Client: My target is an EthD domain-containing protein from a candidate division KSB1 bacterium: MTQQTVASSIQPLHHLYIIRNPGAVARFLENHSAILSSTLIEARRKIESHFGSQSPVILEVMRDPELHDFATLFVYGKTSLSPDEAGKRLRQFDREWFLKQSHAVLELLNFDVEYE

The starting binder is a nanobody, numbered sequentially along its chain: QVQLQESGGGLVQAGGSLRLSCAASGRTDGILIMGWFRKAPGKEREFVAAIFLYLGKTYYADSVKGRFAFSRDNAKNTVYLQMNSLKPEDTAVYYCVARPVPRRVYVRLSDLYYWGQGTQVTVSS

How does it sit on the target?

Consultant: The predictions give it no reliable placement. All structures and binding outcomes here are computed, with no measured affinities behind them. Each variant is compared with the template, the best design so far.

Client: What is the expected effect of leucine 32 to tryptophan, isoleucine 33 to phenylalanine, phenylalanine 52 to glutamine and tyrosine 113 to aspartate?

Consultant: They are expected to diminish binding. These replacements span all three binding loops, but neither design docks convincingly, so contacts cannot explain the loss.

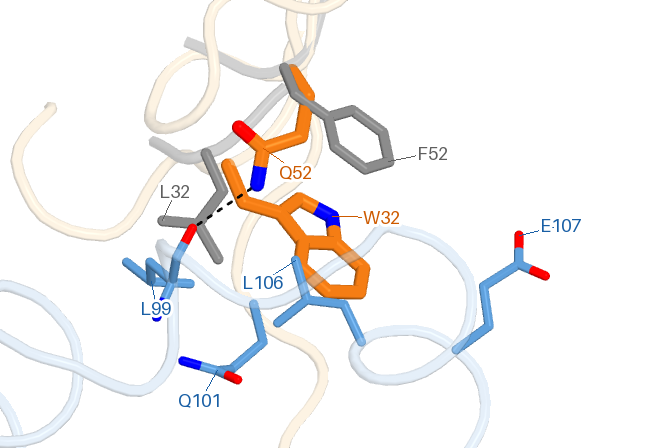
Leucine 32 to tryptophan and phenylalanine 52 to glutamine, overlaid near target Leu106 and Glu107, with old side chains gray, new ones orange and target residues blue. In every panel, a dashed line is a polar contact in that particular model; a bond that most other predictions lack is treated as absent in the text.

Client: Does affinity rise or fall with phenylalanine 52 to tyrosine, tyrosine 54 to arginine and tyrosine 59 to tryptophan?

Consultant: Predicted affinity falls. CDR2 gains a charge and some bulk, and the placement remains uncertain.

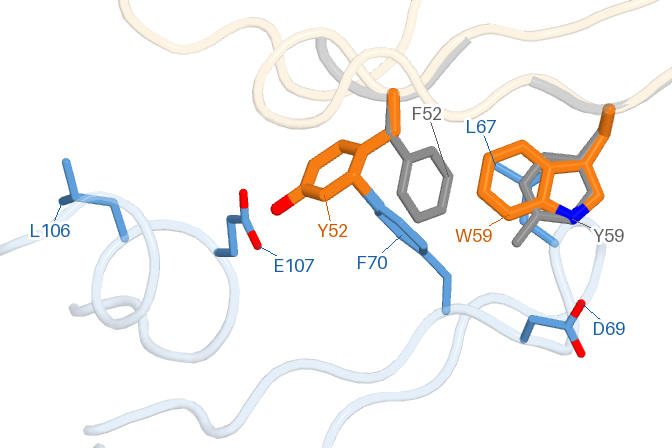
Tyrosine 59 to tryptophan and phenylalanine 52 to tyrosine, overlaid near target Asp69, Phe70 and Glu107.

Client: Do tyrosine 54 to phenylalanine, leucine 55 to isoleucine, arginine 104 to lysine and valine 105 to phenylalanine improve or worsen binding?

Consultant: They are predicted to worsen it. These mostly conservative replacements in CDR2 and CDR3 leave no dependable interface to interpret.

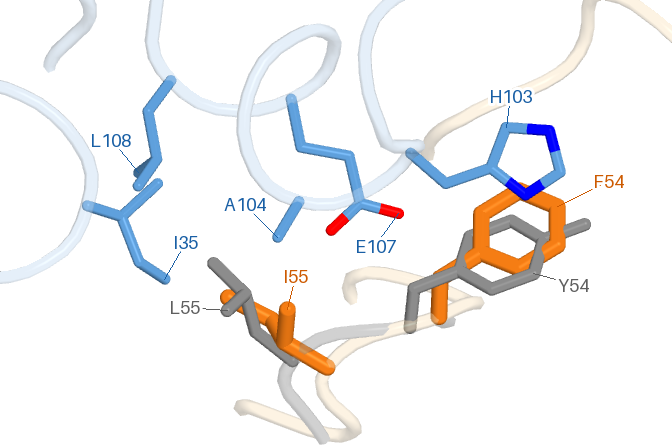
Leucine 55 to isoleucine and tyrosine 54 to phenylalanine, with target His103, Glu107 and Leu108.

Client: Does combining leucine 32 to tyrosine, leucine 55 to valine and tyrosine 113 to phenylalanine improve binding?

Consultant: No, modelled binding is worse. Each loop receives one replacement, and the nanobody still has no settled position.

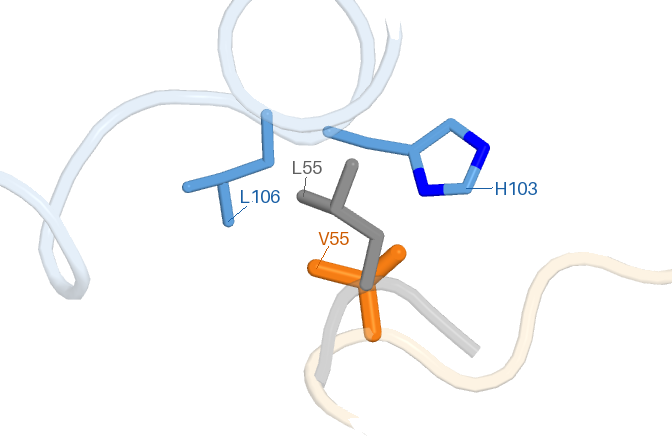
Leucine 55 to valine, overlaid near target His103 and Leu106.

Client: What should I expect from aspartate 29 to tyrosine, tyrosine 54 to arginine and arginine 104 to serine?

Consultant: Expect diminished binding. Every loop changes charge, but without a trustworthy pose the cause is unclear.

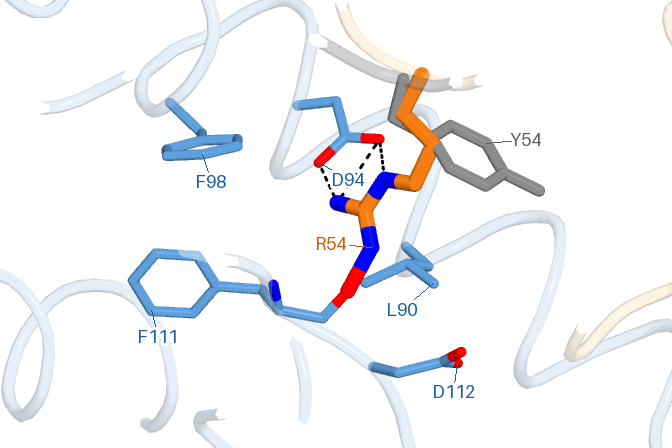
Tyrosine 54 to arginine, overlaid near target Asp94, Phe98 and Asp112.

Client: Does phenylalanine 52 to tyrosine alone lose or gain affinity?

Consultant: Neither, by prediction. An extra hydroxyl in CDR2 does not settle the docking, and the starting design remains the template.

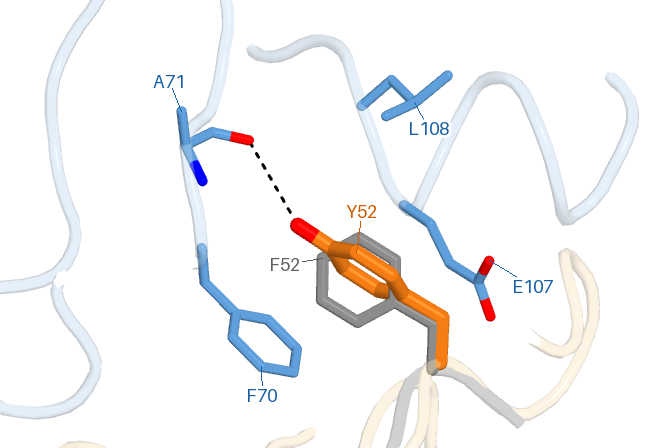
Phenylalanine 52 to tyrosine, with target Phe70, Ala71 and Glu107.

Client: Is binding better or worse with phenylalanine 52 to methionine?

Consultant: It is predicted to be better, and this becomes the template. A credible pose appears, with binder Met52 resting against Phe70 in a target loop and Glu107 in a target helix. A flexible, nonpolar side chain may fit between them more easily than a rigid ring in this setting.

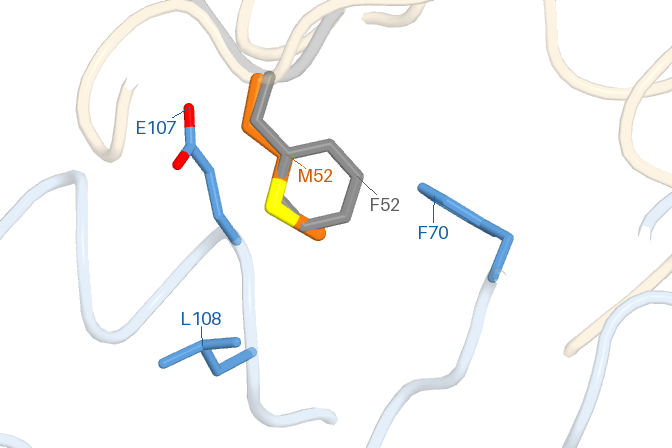
Phenylalanine 52 to methionine, with target Phe70, Glu107 and Leu108.

Client: Do tyrosine 54 to arginine, valine 105 to alanine and arginine 108 to leucine improve binding?

Consultant: No, predicted binding is far worse, and the pose becomes unreliable. In the template, Tyr54 lies against target His103 and Glu107, and its backbone hydrogen-bonds to Glu107. Binder Val105 only grazes target Asp112, and Arg108 has no lasting contact. Losing the ring is therefore a plausible cause, though it is not isolated.

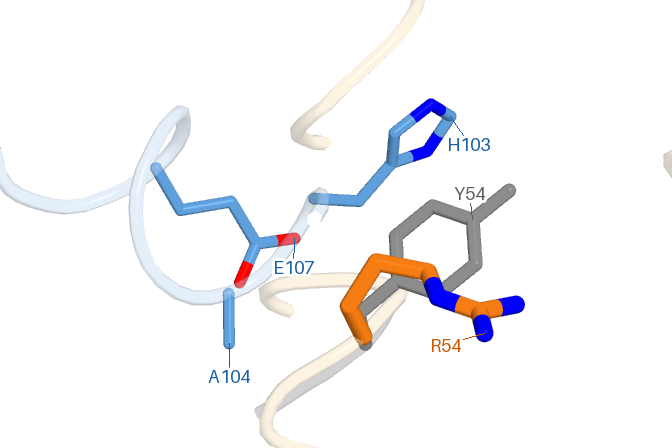
Tyrosine 54 to arginine, with target His103, Ala104 and Glu107.

Client: What is the expected effect of glycine 30 to leucine, methionine 52 to histidine, valine 105 to threonine and valine 107 to threonine?

Consultant: They are expected to diminish binding greatly, leaving no clear pose. Of these binder residues, only Met52 makes substantial contact. Polar histidine may suit its place beside target Phe70 poorly, although the other replacements could alter the loops' shapes.

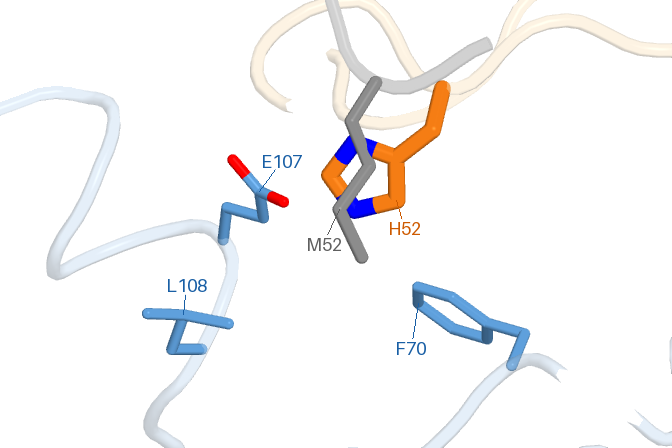
Methionine 52 to histidine, with target Phe70, Glu107 and Leu108.

Client: Is affinity lost or gained with leucine 32 to lysine, arginine 103 to asparagine and serine 110 to lysine?

Consultant: Predicted affinity is about the same, so the template stays. In CDR1, Lys32 keeps leucine's contacts with target Leu106 and Glu107 but loses His103. In CDR3, Asn103 gains a hydrogen bond from its backbone to target Asn110, Leu109 reaches target Glu66, and position 110 still has no steady partner. The gains and loss may offset each other.

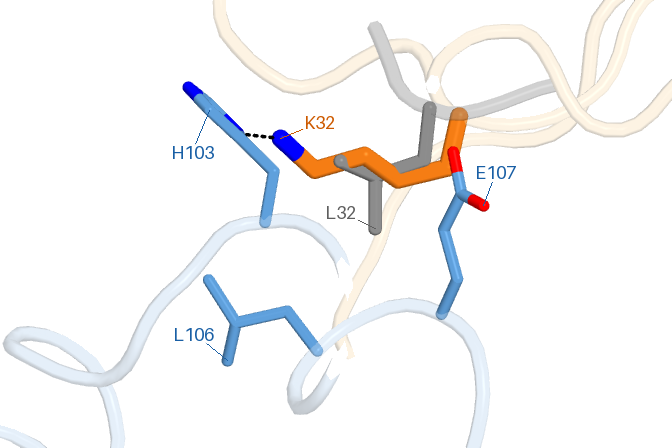
Leucine 32 to lysine, with target His103, Leu106 and Glu107.

Client: Do tyrosine 54 to histidine, arginine 99 to lysine, arginine 103 to lysine and arginine 104 to glycine help or hurt?

Consultant: They hurt predicted binding, and the placement becomes uncertain. The template's Arg104 touches target Leu90, forms a salt bridge with Asp94 and hydrogen-bonds to the backbone of Phe111. Glycine has no side chain for that work. Binder Arg99 and Arg103 make little or no contact, but Tyr54 is also replaced, so the blame may be shared.

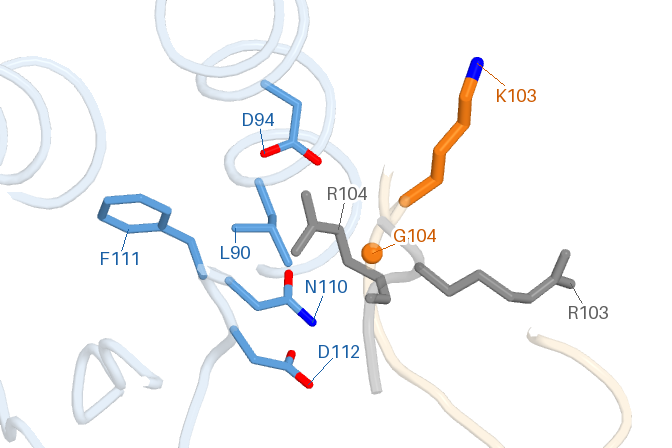
Arginine 104 to glycine and arginine 103 to lysine, with target Leu90, Asp94 and Phe111.

Client: Does binding improve with isoleucine 33 to leucine, tyrosine 54 to leucine and arginine 99 to methionine?

Consultant: No, it is predicted to worsen, with no firm pose. Binder Ile33 sits against target Phe70, which Arg99 just brushes, while Tyr54 covers the target helix. The new side chains are all hydrophobic, so shape may matter here as well as nonpolar character.

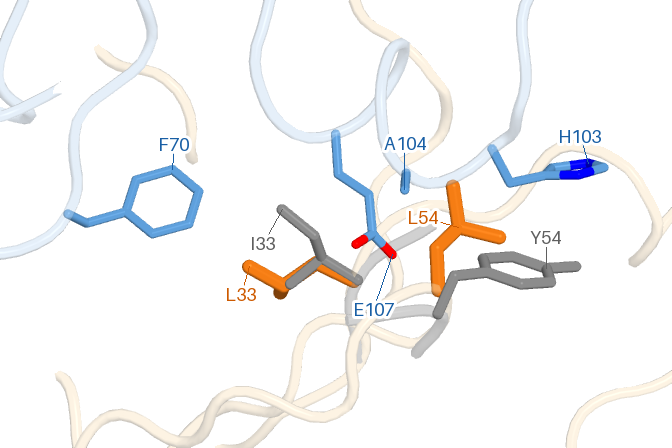
Tyrosine 54 to leucine and isoleucine 33 to leucine, laid onto the template's pose near target Phe70, His103 and Glu107.

Client: What effect is expected from tyrosine 54 to asparagine, leucine 55 to asparagine, tyrosine 106 to phenylalanine and serine 110 to proline?

Consultant: Weaker binding is expected, and the docking loses its certainty. The template's Leu55 nestles against target Ala104, Glu107 and Leu108, and its backbone also bonds to Glu107. Small polar residues at 54 and 55 probably cover this helix poorly. Binder positions 106 and 110 have no steady contacts to lose, though proline could reshape CDR3.

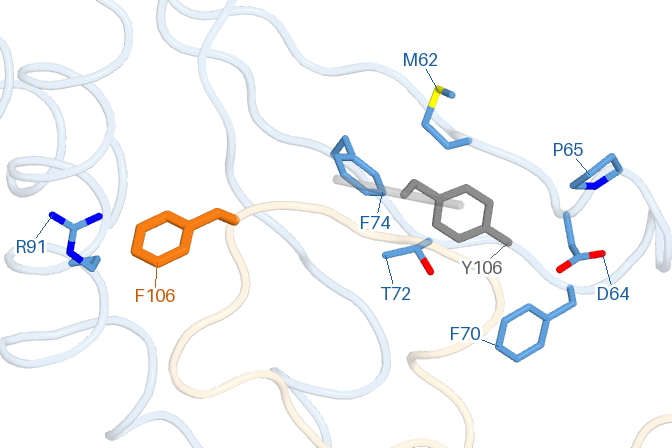
Tyrosine 106 to phenylalanine, laid onto the template's pose near target Pro65, Phe70 and Phe74.

Client: Does the variant with methionine 52 to tyrosine, tyrosine 54 to phenylalanine and valine 101 to arginine lose or gain affinity?

Consultant: It gains predicted affinity and becomes the template, in a shifted pose. Binder Tyr52 keeps methionine's partners, adds target Leu108 and hydrogen-bonds to the backbone of target Ala71. Phe54 retains tyrosine's contacts.

Unlike valine, binder Arg101 engages the target, forming a salt bridge with Asp94, touching Phe98 and hydrogen-bonding to Asn110. Binder Pro102 meets target Phe74 and Asn110, although binder Arg104 comes near the like charge of target Arg20. Tyr52 alone was neutral in the starting design, so its value may depend on the accompanying replacements.

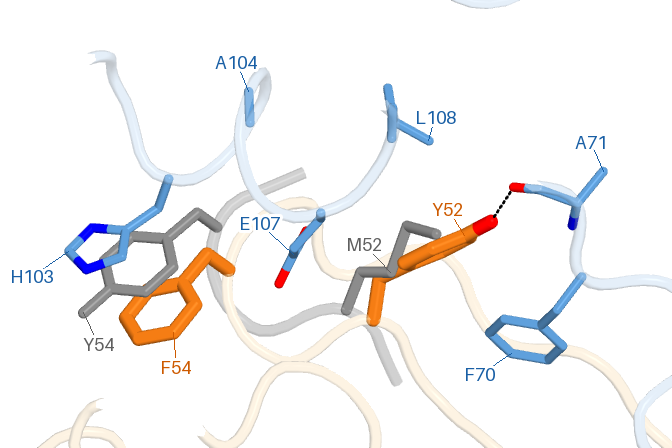
Methionine 52 to tyrosine and tyrosine 54 to phenylalanine, with target Phe70, Ala71, His103 and Glu107.

Client: Do lysine 57 to threonine, valine 105 to proline, tyrosine 106 to glycine and tyrosine 113 to histidine improve or worsen binding?

Consultant: They greatly improve predicted binding, and all carry forward. The first three positions had no steady contact. Now Thr57 grazes target Phe70, Pro105 fits against target Gly87 and Leu90, and the backbone of Gly106 hydrogen-bonds to target Asp112. His113 keeps tyrosine's hydrogen bond to target Asp64 and contact with Glu66, and adds Pro65.

Elsewhere, binder Ile33 reaches target Leu67, binder Leu109 takes over target Phe74 from Pro102, and the like-charge encounter disappears. Pro102 trades its hydrogen bond to target Asn110 for packing. Rigid proline beside flexible glycine may let CDR3 turn closer to the target, but no replacement is tested alone.

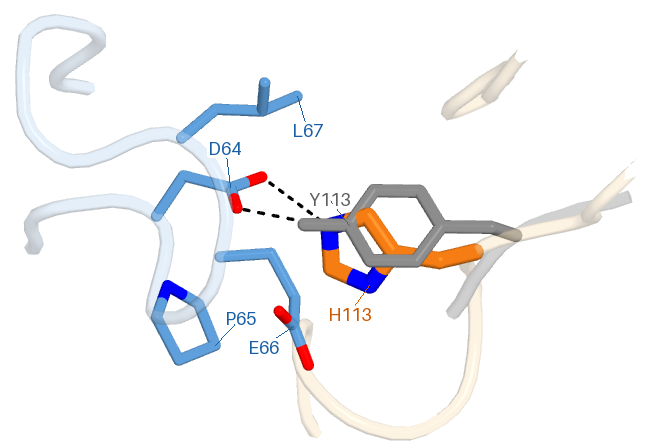
Tyrosine 113 to histidine, with target Asp64, Pro65 and Glu66.

Client: Do glycine 30 to isoleucine, proline 100 to leucine and valine 107 to alanine improve binding?

Consultant: Yes, by prediction, and they enter the template. The contacts do not explain it: binder positions 30 and 100 still lack steady partners, and Ala107 skims target Asp112 as valine did.

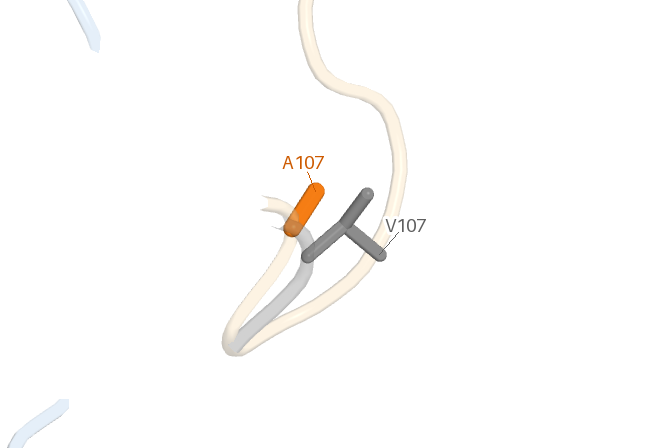
Valine 107 to alanine, with no target residue close enough to be drawn.

Client: What is the expected effect of phenylalanine 54 to tyrosine, arginine 101 to proline, glycine 106 to tyrosine and histidine 113 to tyrosine?

Consultant: They are expected to diminish binding sharply. Binder Tyr54 keeps the same contacts, and position 101 touches the target only lightly before and after. Tyr106 loses glycine's backbone bond to target Asp112, while Tyr113 swaps target Pro65 for Leu67. Binder Pro105 leaves target Leu90, and Trp115 leaves target Glu66.

New contacts, from binder Asp29 to target His103 and binder Arg104 to target Leu90 and Asp94, apparently fail to compensate. A disturbed CDR3 turn is a plausible explanation.

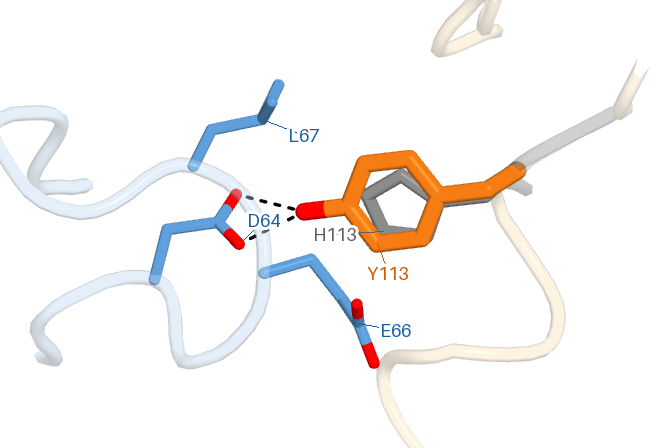
Histidine 113 to tyrosine, overlaid near target Asp64, Glu66 and Leu67.

Client: Which design is best overall?

Consultant: The template that took in Ile30, Leu100 and Ala107. It is predicted to bind far better than the start, with a well-defined interface: QVQLQESGGGLVQAGGSLRLSCAASGRTDIILIMGWFRKAPGKEREFVAAIYLFLGTTYYADSVKGRFAFSRDNAKNTVYLQMNSLKPEDTAVYYCVARLRPRRPGARLSDLHYWGQGTQVTVSS

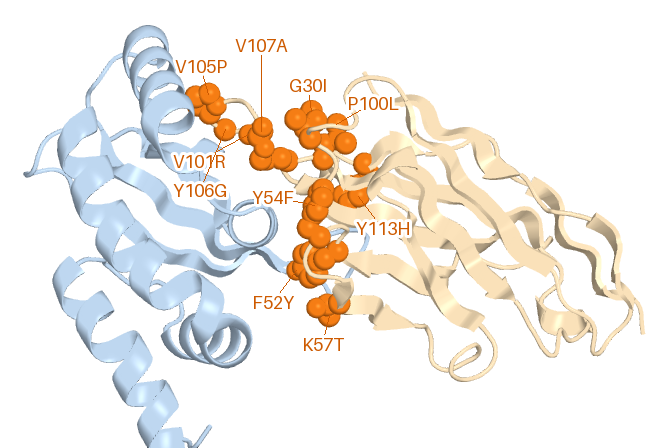
The final complex, with the target pale blue, the binder pale orange and side chains that differ from the start as orange spheres.

Client: What does this target want from a binder?

Consultant: The predictions favor nonpolar cover for the target's loop and helix. Binder Ile33, Phe37 and Phe47 meet target Leu67, while Ile33, Ala50, Tyr52 and Tyr59 surround target Phe70. Tyr52 also hydrogen-bonds to the backbone of target Ala71. Binder Leu32, an aromatic ring at 54 and Leu55 lie along the helix, with the backbone of residues 53 to 55 bonding to target Glu107.

The target's acidic Asp64 and Glu66 suit positive or hydrogen-bonding partners, supplied by binder Arg99, Arg45 and His113. In CDR3, the predictions favor Pro105 against target Leu90, Gly106 beside target Asp112, and nonpolar Leu109 against target Pro65 and Phe74.

They argue against histidine at binder position 52, anything but phenylalanine or tyrosine among the residues tried at 54, asparagine at 55, and restoring bulk at 106. Those warnings come from combined replacements, so each remains an inference.